# Substitutions in a minibinder against the bacterial ribonuclease P protein

The starting design was a helical minibinder of 94 residues, modelled with its fourth and fifth helices and the following loop against the protein component of bacterial ribonuclease P.

Target sequence: MPGVERLKRRGEFLEVAGQGRKWAMPGLVLQALHRPDDGRAPRYGLTASRKVGGAVARNRARRRLRALAERWLPEAGQSGTDYVLIARAGTVTRPFDALEQDLRTALERVVAGRPARPSADRPRGGRREARS

Starting design: SEEEELKYAFVKALLEEFEKVENLEEILEKAAEKIGLSEEQKERFKKIFLSIEEEGKKVFEKVEKEYEGDDKADILYAIFFPLEDEKDRFYDSQ

Folding the sequences together gives this model.
């Protein structure tokens, strides 16, 4: 089964870190670099904070994040975008469903702009702000 | 592991030298001396960072502005030494 394409070079990780955006969640940090002229499927790389620990913990974090990236990037990843998932101390022990929600939220937040005109096409939250 | 500790220590030393020195090769040399790398270790680490010098400079600058304290070294370590099994995924690990 073909998987999601992986970043293969250290330079690609550096481009994402230096030029991309990031979003931090309790179970991971997500970095994203969108290249507008690139229609390729999303790709990803995996790395970890030193706080994750030794080899066993790092391998577990890798497996957990890989499973989630392979599951969610095909449908929630943006074309032309390189992602880096950074394991944190909690990546190893956080319940898997919570970690899954972290990735899904980060994918929305890191590349989400406003929906097509929420204020013009509808005041989804306009009444909230007026009352508060 | 011993190798992971050296990588982290080297990144910390690089961060310290980056503010004092503009020449990348000099920064790498001073960092290697500070943590006592062998000549073989020094050449391996210098090769990695010299091969990505322009991107590396941008990353150092961004991390200096956006992170504080020990988080700087931690994030730099994560960026420069990804989790991939280098024999399986990263061909530039030598």
């Amino acid at each position: 089964m073909p998987g999601v394409e992986r970043l293969k070079r250290r330079g690609e990780f550096l481009e994402v870190a230096g030029q991309g955006r990031k979003w931090a969640m309790p179970g991971l940090v997500l970095q994203a670099l969108h290249r507008p002229d690139d229609g390729r499927a999303p790709r990803y790389g995996l790395t970890a904070s030193r706080k994750v620990g030794g080899a066993v913990a790092r391998n577990r974090a890798r497996r957990r994040l890989r499973a989630l990236a392979e599951r969610w990037l095909p449908e929630a990843g943006q074309s032309g975008t390189d992602y880096v998932l950074i394991a944190r101390a909690g990546t190893v022990t956080r319940p898997f469903d919570a970690l899954e929600q972290d990735l899904r939220t980060a994918l929305e937040r890191v590349v989400a702009g406003r929906p097509a005109r929420p204020s013009a096409d509808r005041p989804r939250g306009g009444r909230r702000e007026a009352r508060s | 592991s011993e190798e992971e500790e050296l990588k982290y220590a080297f990144v910390k030393a690089l961060l310290e030298e980056f503010e004092k020195v503009e020449n990348l090769e000099e920064i790498l040399e001073k960092a290697a001396e500070k943590i006592g790398l062998s000549e073989e270790q020094k050449e391996r680490f210098k090769k990695i960072f010299l091969s990505i010098e322009e991107e590396g400079k941008k990353v150092f600058e961004k991390v200096e502005k956006e992170y504080e304290g020990d988080d700087k070294a931690d994030i730099l370590y994560a960026i420069f030494f990804p989790l991939e099994d280098e024999k399986d995924r990263f061909y530039d690990s030598q």

Binder residues V59, I79 and F80 gathered around a nonpolar patch at target L14 and A17, while E5, D71, E84 and D92 formed salt bridges with target R50, K51, R6 and R10, respectively. All structures were predicted, and every binding outcome was computed from their interfaces rather than measured. Each mutant was compared with the baseline, the best design up to that point. Residues belong to the binder unless assigned to the target.

## K to G at position 62 and L to S at position 83

This mutant came out behind in the prediction. K62 had hydrogen-bonded to the backbone of target A17 and G20, while L83 had rested against target L46, T47, A48, R58 and R62. Shorter side chains probably gave up contact, but the mutant could not be placed reliably.

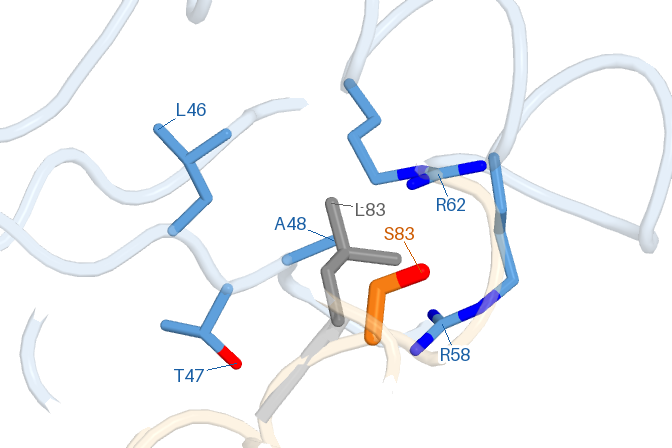
L to S at position 83, overlaid on the earlier pose near target L46, R58 and R62, with the old side chain gray, the new one orange and target residues blue. Dashes in these pictures mark polar contacts in a single prediction; a bond that most other predictions lack is treated as absent in the text.

## K to D at position 62 and Y to D at position 67

Predicted binding was far weaker, and no dependable pose emerged. Aspartate cannot donate hydrogen bonds to backbone carbonyls as lysine can, and it lacks the ring of Y67, which had leaned on target K22. Either loss could have mattered.

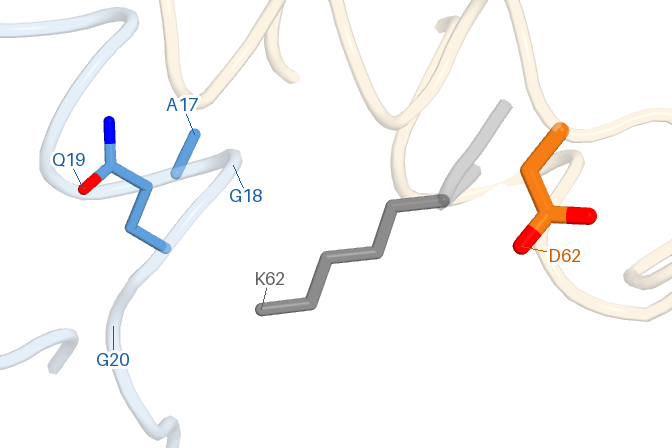
K to D at position 62, overlaid on the earlier pose beside target A17 to G20.

## I to Q at position 48 and F to Q at position 80

Predicted affinity decreased sharply. I48 had touched target R10, and F80 had covered target L14 while hydrogen-bonding through its backbone to target R10. Polar glutamines may have replaced this packing poorly, although the mutant's placement was uncertain.

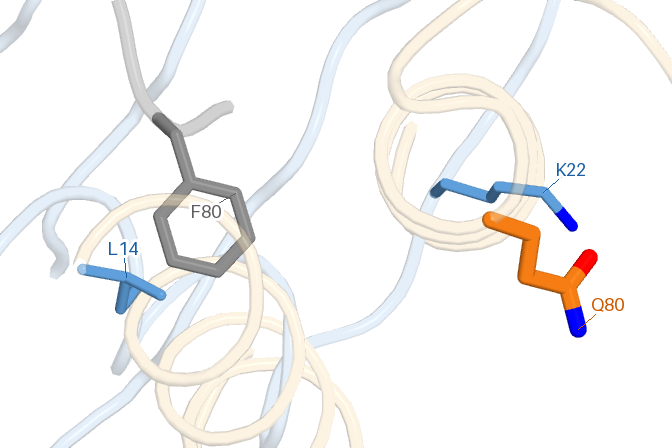
F to Q at position 80, overlaid on the earlier pose with target L14 and K22.

## L to F at position 83

The modelled interaction got stronger, and this mutant became the baseline. Leucine had lain against target L46 to A48, R58 and R62, whereas phenylalanine met target K8, R9, R10 and F13 in a shifted pose. An aromatic ring plausibly suited this mix of another ring and long basic side chains. Elsewhere, E4 gained a salt bridge to target R58 and E66 reached target K22, while K62 lost its bond to target A17.

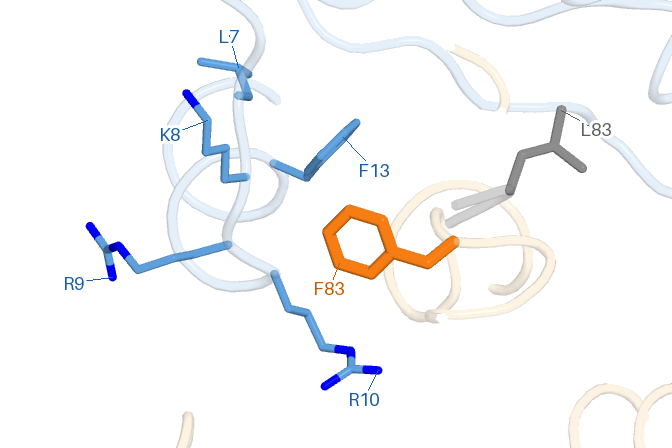
L to F at position 83 near target K8, R9, R10 and F13, with the old binder overlaid on the new pose.

## I to D at position 52

Predicted affinity increased, and the substitution was carried forward. This loop position touched target L14 both before and after, so the contacts did not explain the gain. Added negative charge may have complemented the basic target.

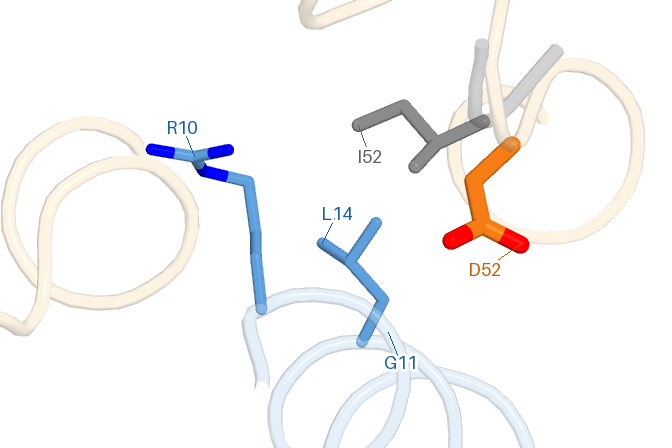
I to D at position 52 beside target R10, G11 and L14.

## I to A at position 48 and P to R at position 82

The pair came out far behind in the prediction, without a reliable pose. P82, in the loop after helix 5, had contacted target F13 and accepted a backbone hydrogen bond from target R62. Arginine may have been repelled by the basic surroundings, though trimming I48 beside target R10 could also have contributed.

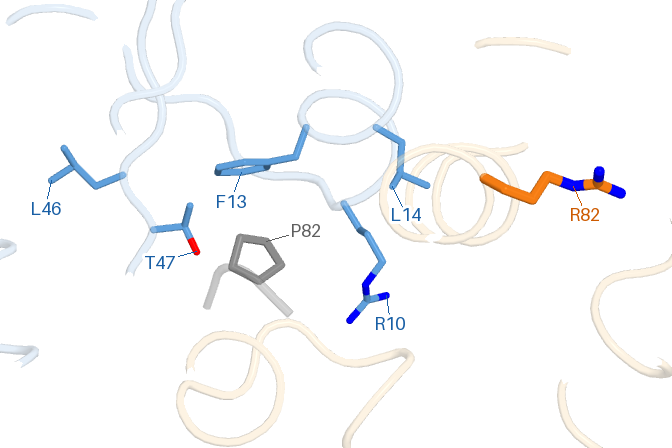
P to R at position 82, overlaid on the earlier pose near target R10, F13 and T47.

## E to D at position 84

Predicted binding was weaker. In the baseline, loop residue E84 formed a salt bridge with target R62, but aspartate found no lasting partner. Since the charge was unchanged, the shorter reach was the likely cause.

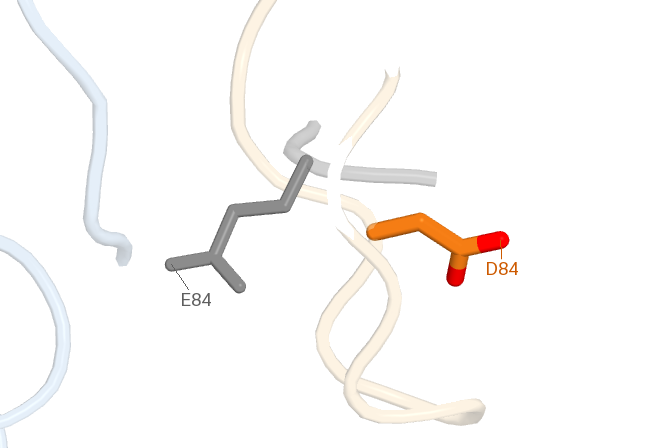
E to D at position 84, with the old binder overlaid on the new pose and no target residue close enough to draw.

## E to R at position 66

The modelled interaction got much weaker. E66 in helix 4 had lain against target K22, whereas arginine held no stable contact. The pose moved, and I75 parted from target R88. Repulsion between the arginine and the target lysine was a plausible explanation.

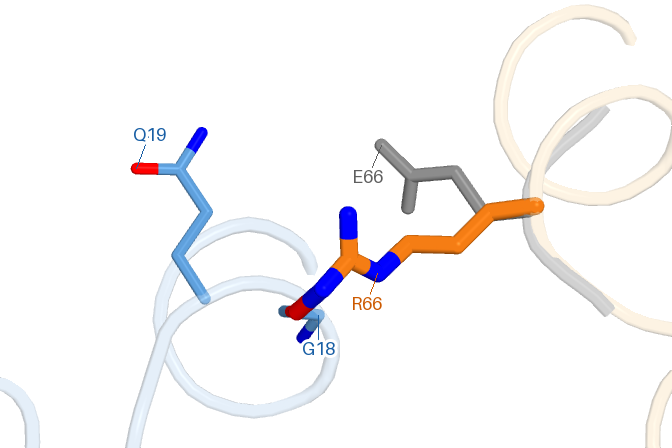
E to R at position 66 near target G18 and Q19, with the old binder overlaid on the new pose.

## E to Q at position 66 and R to Q at position 89

Predicted affinity decreased greatly. Q66 lost the contact with target K22, while Q89 touched target R6 from a previously unengaged loop position. The binder shifted, separating D71 and I75 from target R88. This fitted a preference for negative charge at position 66, although the two substitutions were not separated.

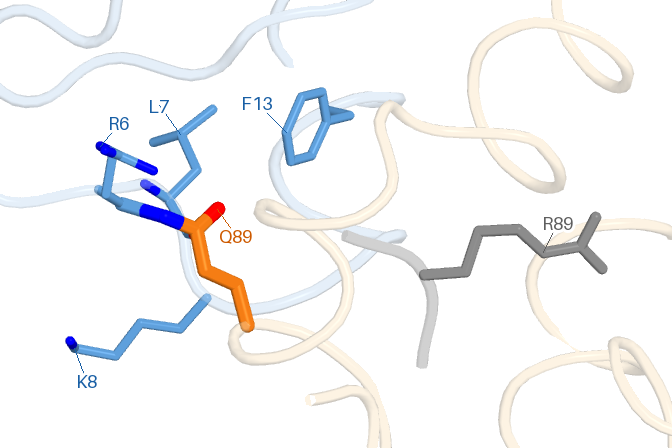
R to Q at position 89 near target R6, K8 and F13, with the old binder overlaid on the new pose.

## V to G at position 21 and I to T at position 79

This mutant came out ahead in the prediction and became the baseline. Loop position 21 had no persistent target contact in either form, and T79 in helix 5 kept isoleucine's contacts with target L14 and A17. The contacts offered no clear reason for the gain, since D71 and I75 left target R88 and E55 approached the like-charged target E15.

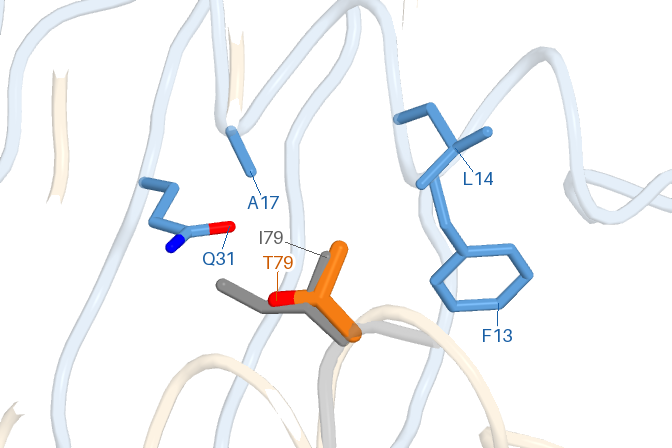
I to T at position 79 among target F13, L14, A17 and Q31.

## A to E at position 9 and P to D at position 82

The modelled interaction got weaker. Position 9 in helix 1 remained unengaged, while D82 traded proline's contact with target F13 for salt bridges to target R58 and R62. In the altered pose, T79 left target L14 and A17, and A78 lost its backbone hydrogen bond to target T47. The new charge pairs apparently did not compensate.

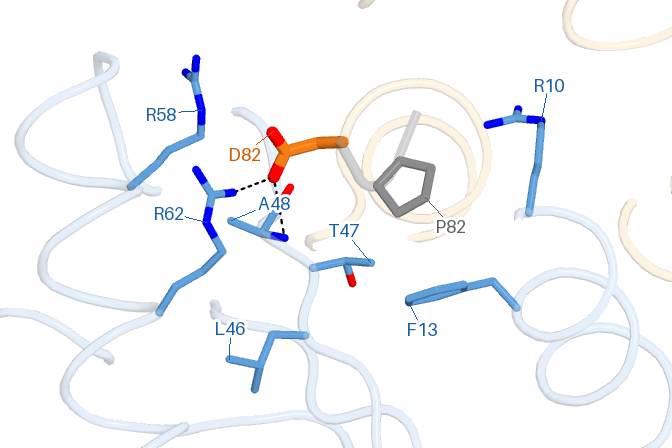
P to D at position 82 near target F13, A48, R58 and R62.

## V to A at position 11 and L to A at position 14

Predicted binding was stronger, and both substitutions were kept. Neither helix 1 position engaged the target consistently before or after, suggesting an indirect effect through the binder's own packing. Hydrogen bonds appeared between the E66 backbone and target K22 and between Y67 and target Q31, and I75 met target I86. D52 left target L14, and the close approach of like charges between E55 and target E15 disappeared.

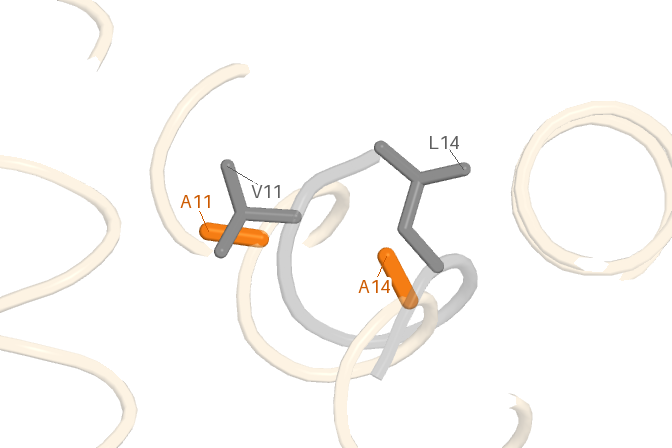
V to A at position 11 and L to A at position 14, with no target residue close enough to draw.

## V to I at position 59 and P to G at position 82

A large decrease in predicted affinity followed. I59 in helix 4 retained valine's contacts with target L14 and A17. G82 made a backbone hydrogen bond with target A48 in place of proline's contacts with target F13 and R62, and A78 lost its hold on target T47. Glycine may have loosened the loop, but the added bulk at position 59 could not be excluded as a cause.

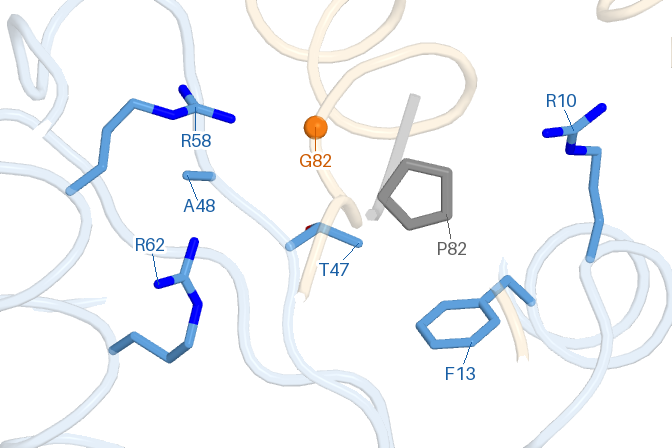
P to G at position 82 near target F13, T47, A48 and R62.

## Y to I at position 77

Predicted binding was about the same, and the baseline stood. Y77 in helix 5 had spread across target S49, R50 and R58, whereas isoleucine made no sustained contact. The ring's packing was apparently dispensable, or was offset by a new contact between K58 and target G18.

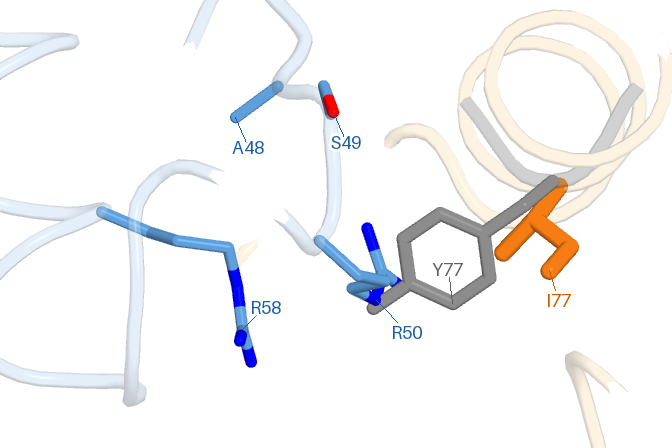
Y to I at position 77 beside target S49, R50 and R58.

## E to D at position 66

The mutant came out about level in the prediction and was not adopted. Aspartate preserved both the backbone hydrogen bond to target K22 and the negative charge. Together with the arginine and glutamine mutants, this suggested that charge mattered more than length here.

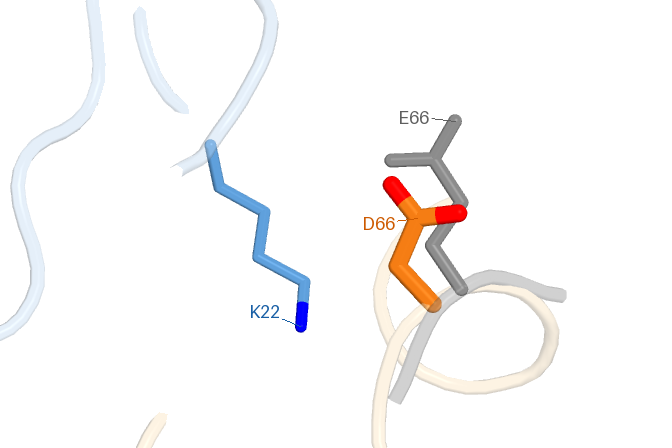
E to D at position 66 beside target K22.

## D to E at position 71

Predicted affinity was essentially unchanged, so D71 stayed. This helix 5 aspartate had only grazed target R88, and the longer glutamate formed a salt bridge with it. Such a pair may gain little when water competes for both charges.

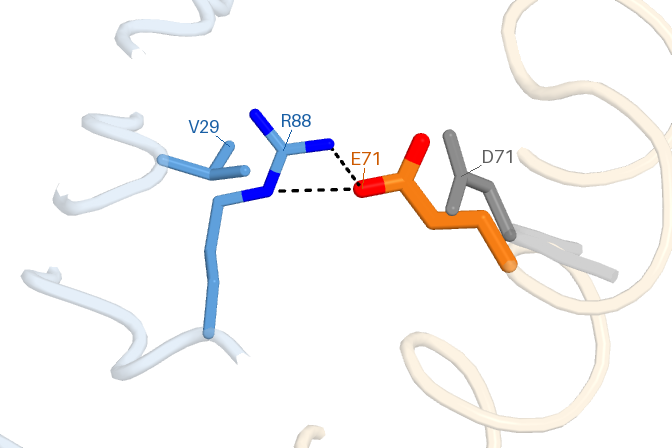
D to E at position 71 near target V29 and R88.

## E to Y at position 55

The tyrosine mutant came out behind in the prediction. E55 in helix 4 had touched target L14 and E15 and hydrogen-bonded to target Q19. Tyrosine contacted all three but bonded to target E15 instead, and Y67 lost its bond to target Q31. The bulkier ring may have disturbed the seating of the helix.

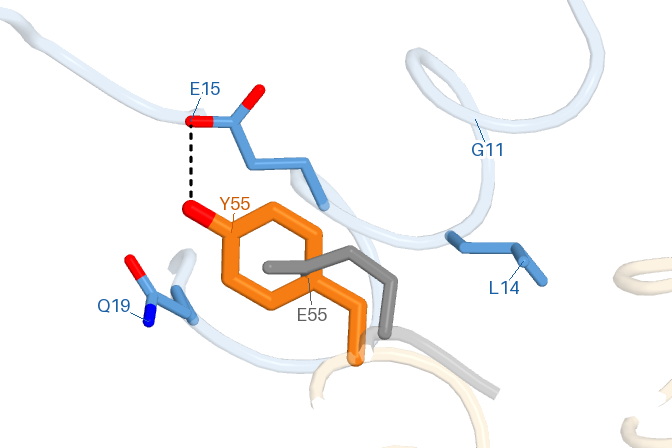
E to Y at position 55 among target L14, E15 and Q19.

## E to Y at position 5

The modelled interaction held about steady, and E5 was retained. Its salt bridge from helix 1 to target R50 gave way to tyrosine packing against the same arginine, which perhaps served comparably well.

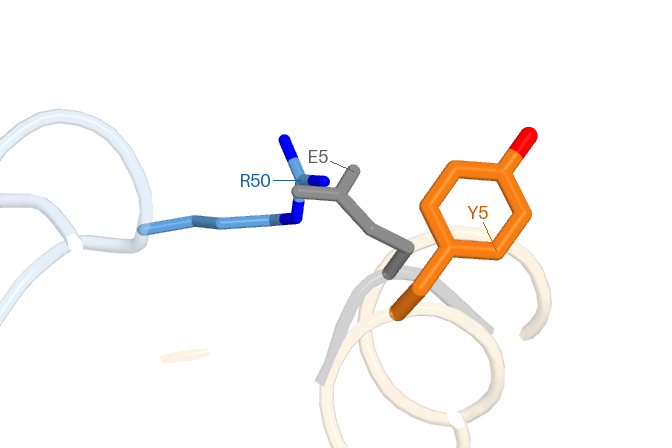
E to Y at position 5 beside target R50.

## The resulting design and the target's preferences

The best design overall combined A11, A14, G21, D52, T79 and F83. Its predicted binding was far stronger than that of the starting design, and its interface was modelled with confidence.

Final design: SEEEELKYAFAKAALEEFEKGENLEEILEKAAEKIGLSEEQKERFKKIFLSDEEEGKKVFEKVEKEYEGDDKADILYATFFPFEDEKDRFYDSQ

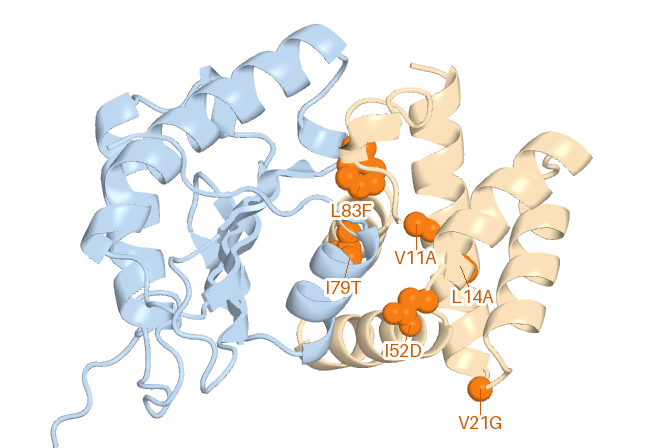
The final complex, with the target pale blue, the binder pale orange and side chains that differ from the start as orange spheres.

The predictions favored an aromatic ring at position 83 against target R9, R10 and F13, with V59, T79 and F80 covering the patch at target L14 and A17. Around this core they favored acidic residues at particular sites: aspartate at position 52, either acid at position 66 near target K22, and the longer glutamate at position 84 to reach target R62. Smaller residues at positions 11, 14 and 21, outside the interface, accompanied predicted gains, though none was tested alone.

The predictions also supported keeping nonpolar I48 and F80, hydrogen-bonding K62 and Y67, and rigid P82, although this evidence came only from paired substitutions. Positions 5, 71 and 77 tolerated the replacements tried. The changes to avoid, as modelled, were removing or reversing the charge at position 66, shortening E84, placing tyrosine at position 55 and replacing P82, even when the replacement brought new salt bridges.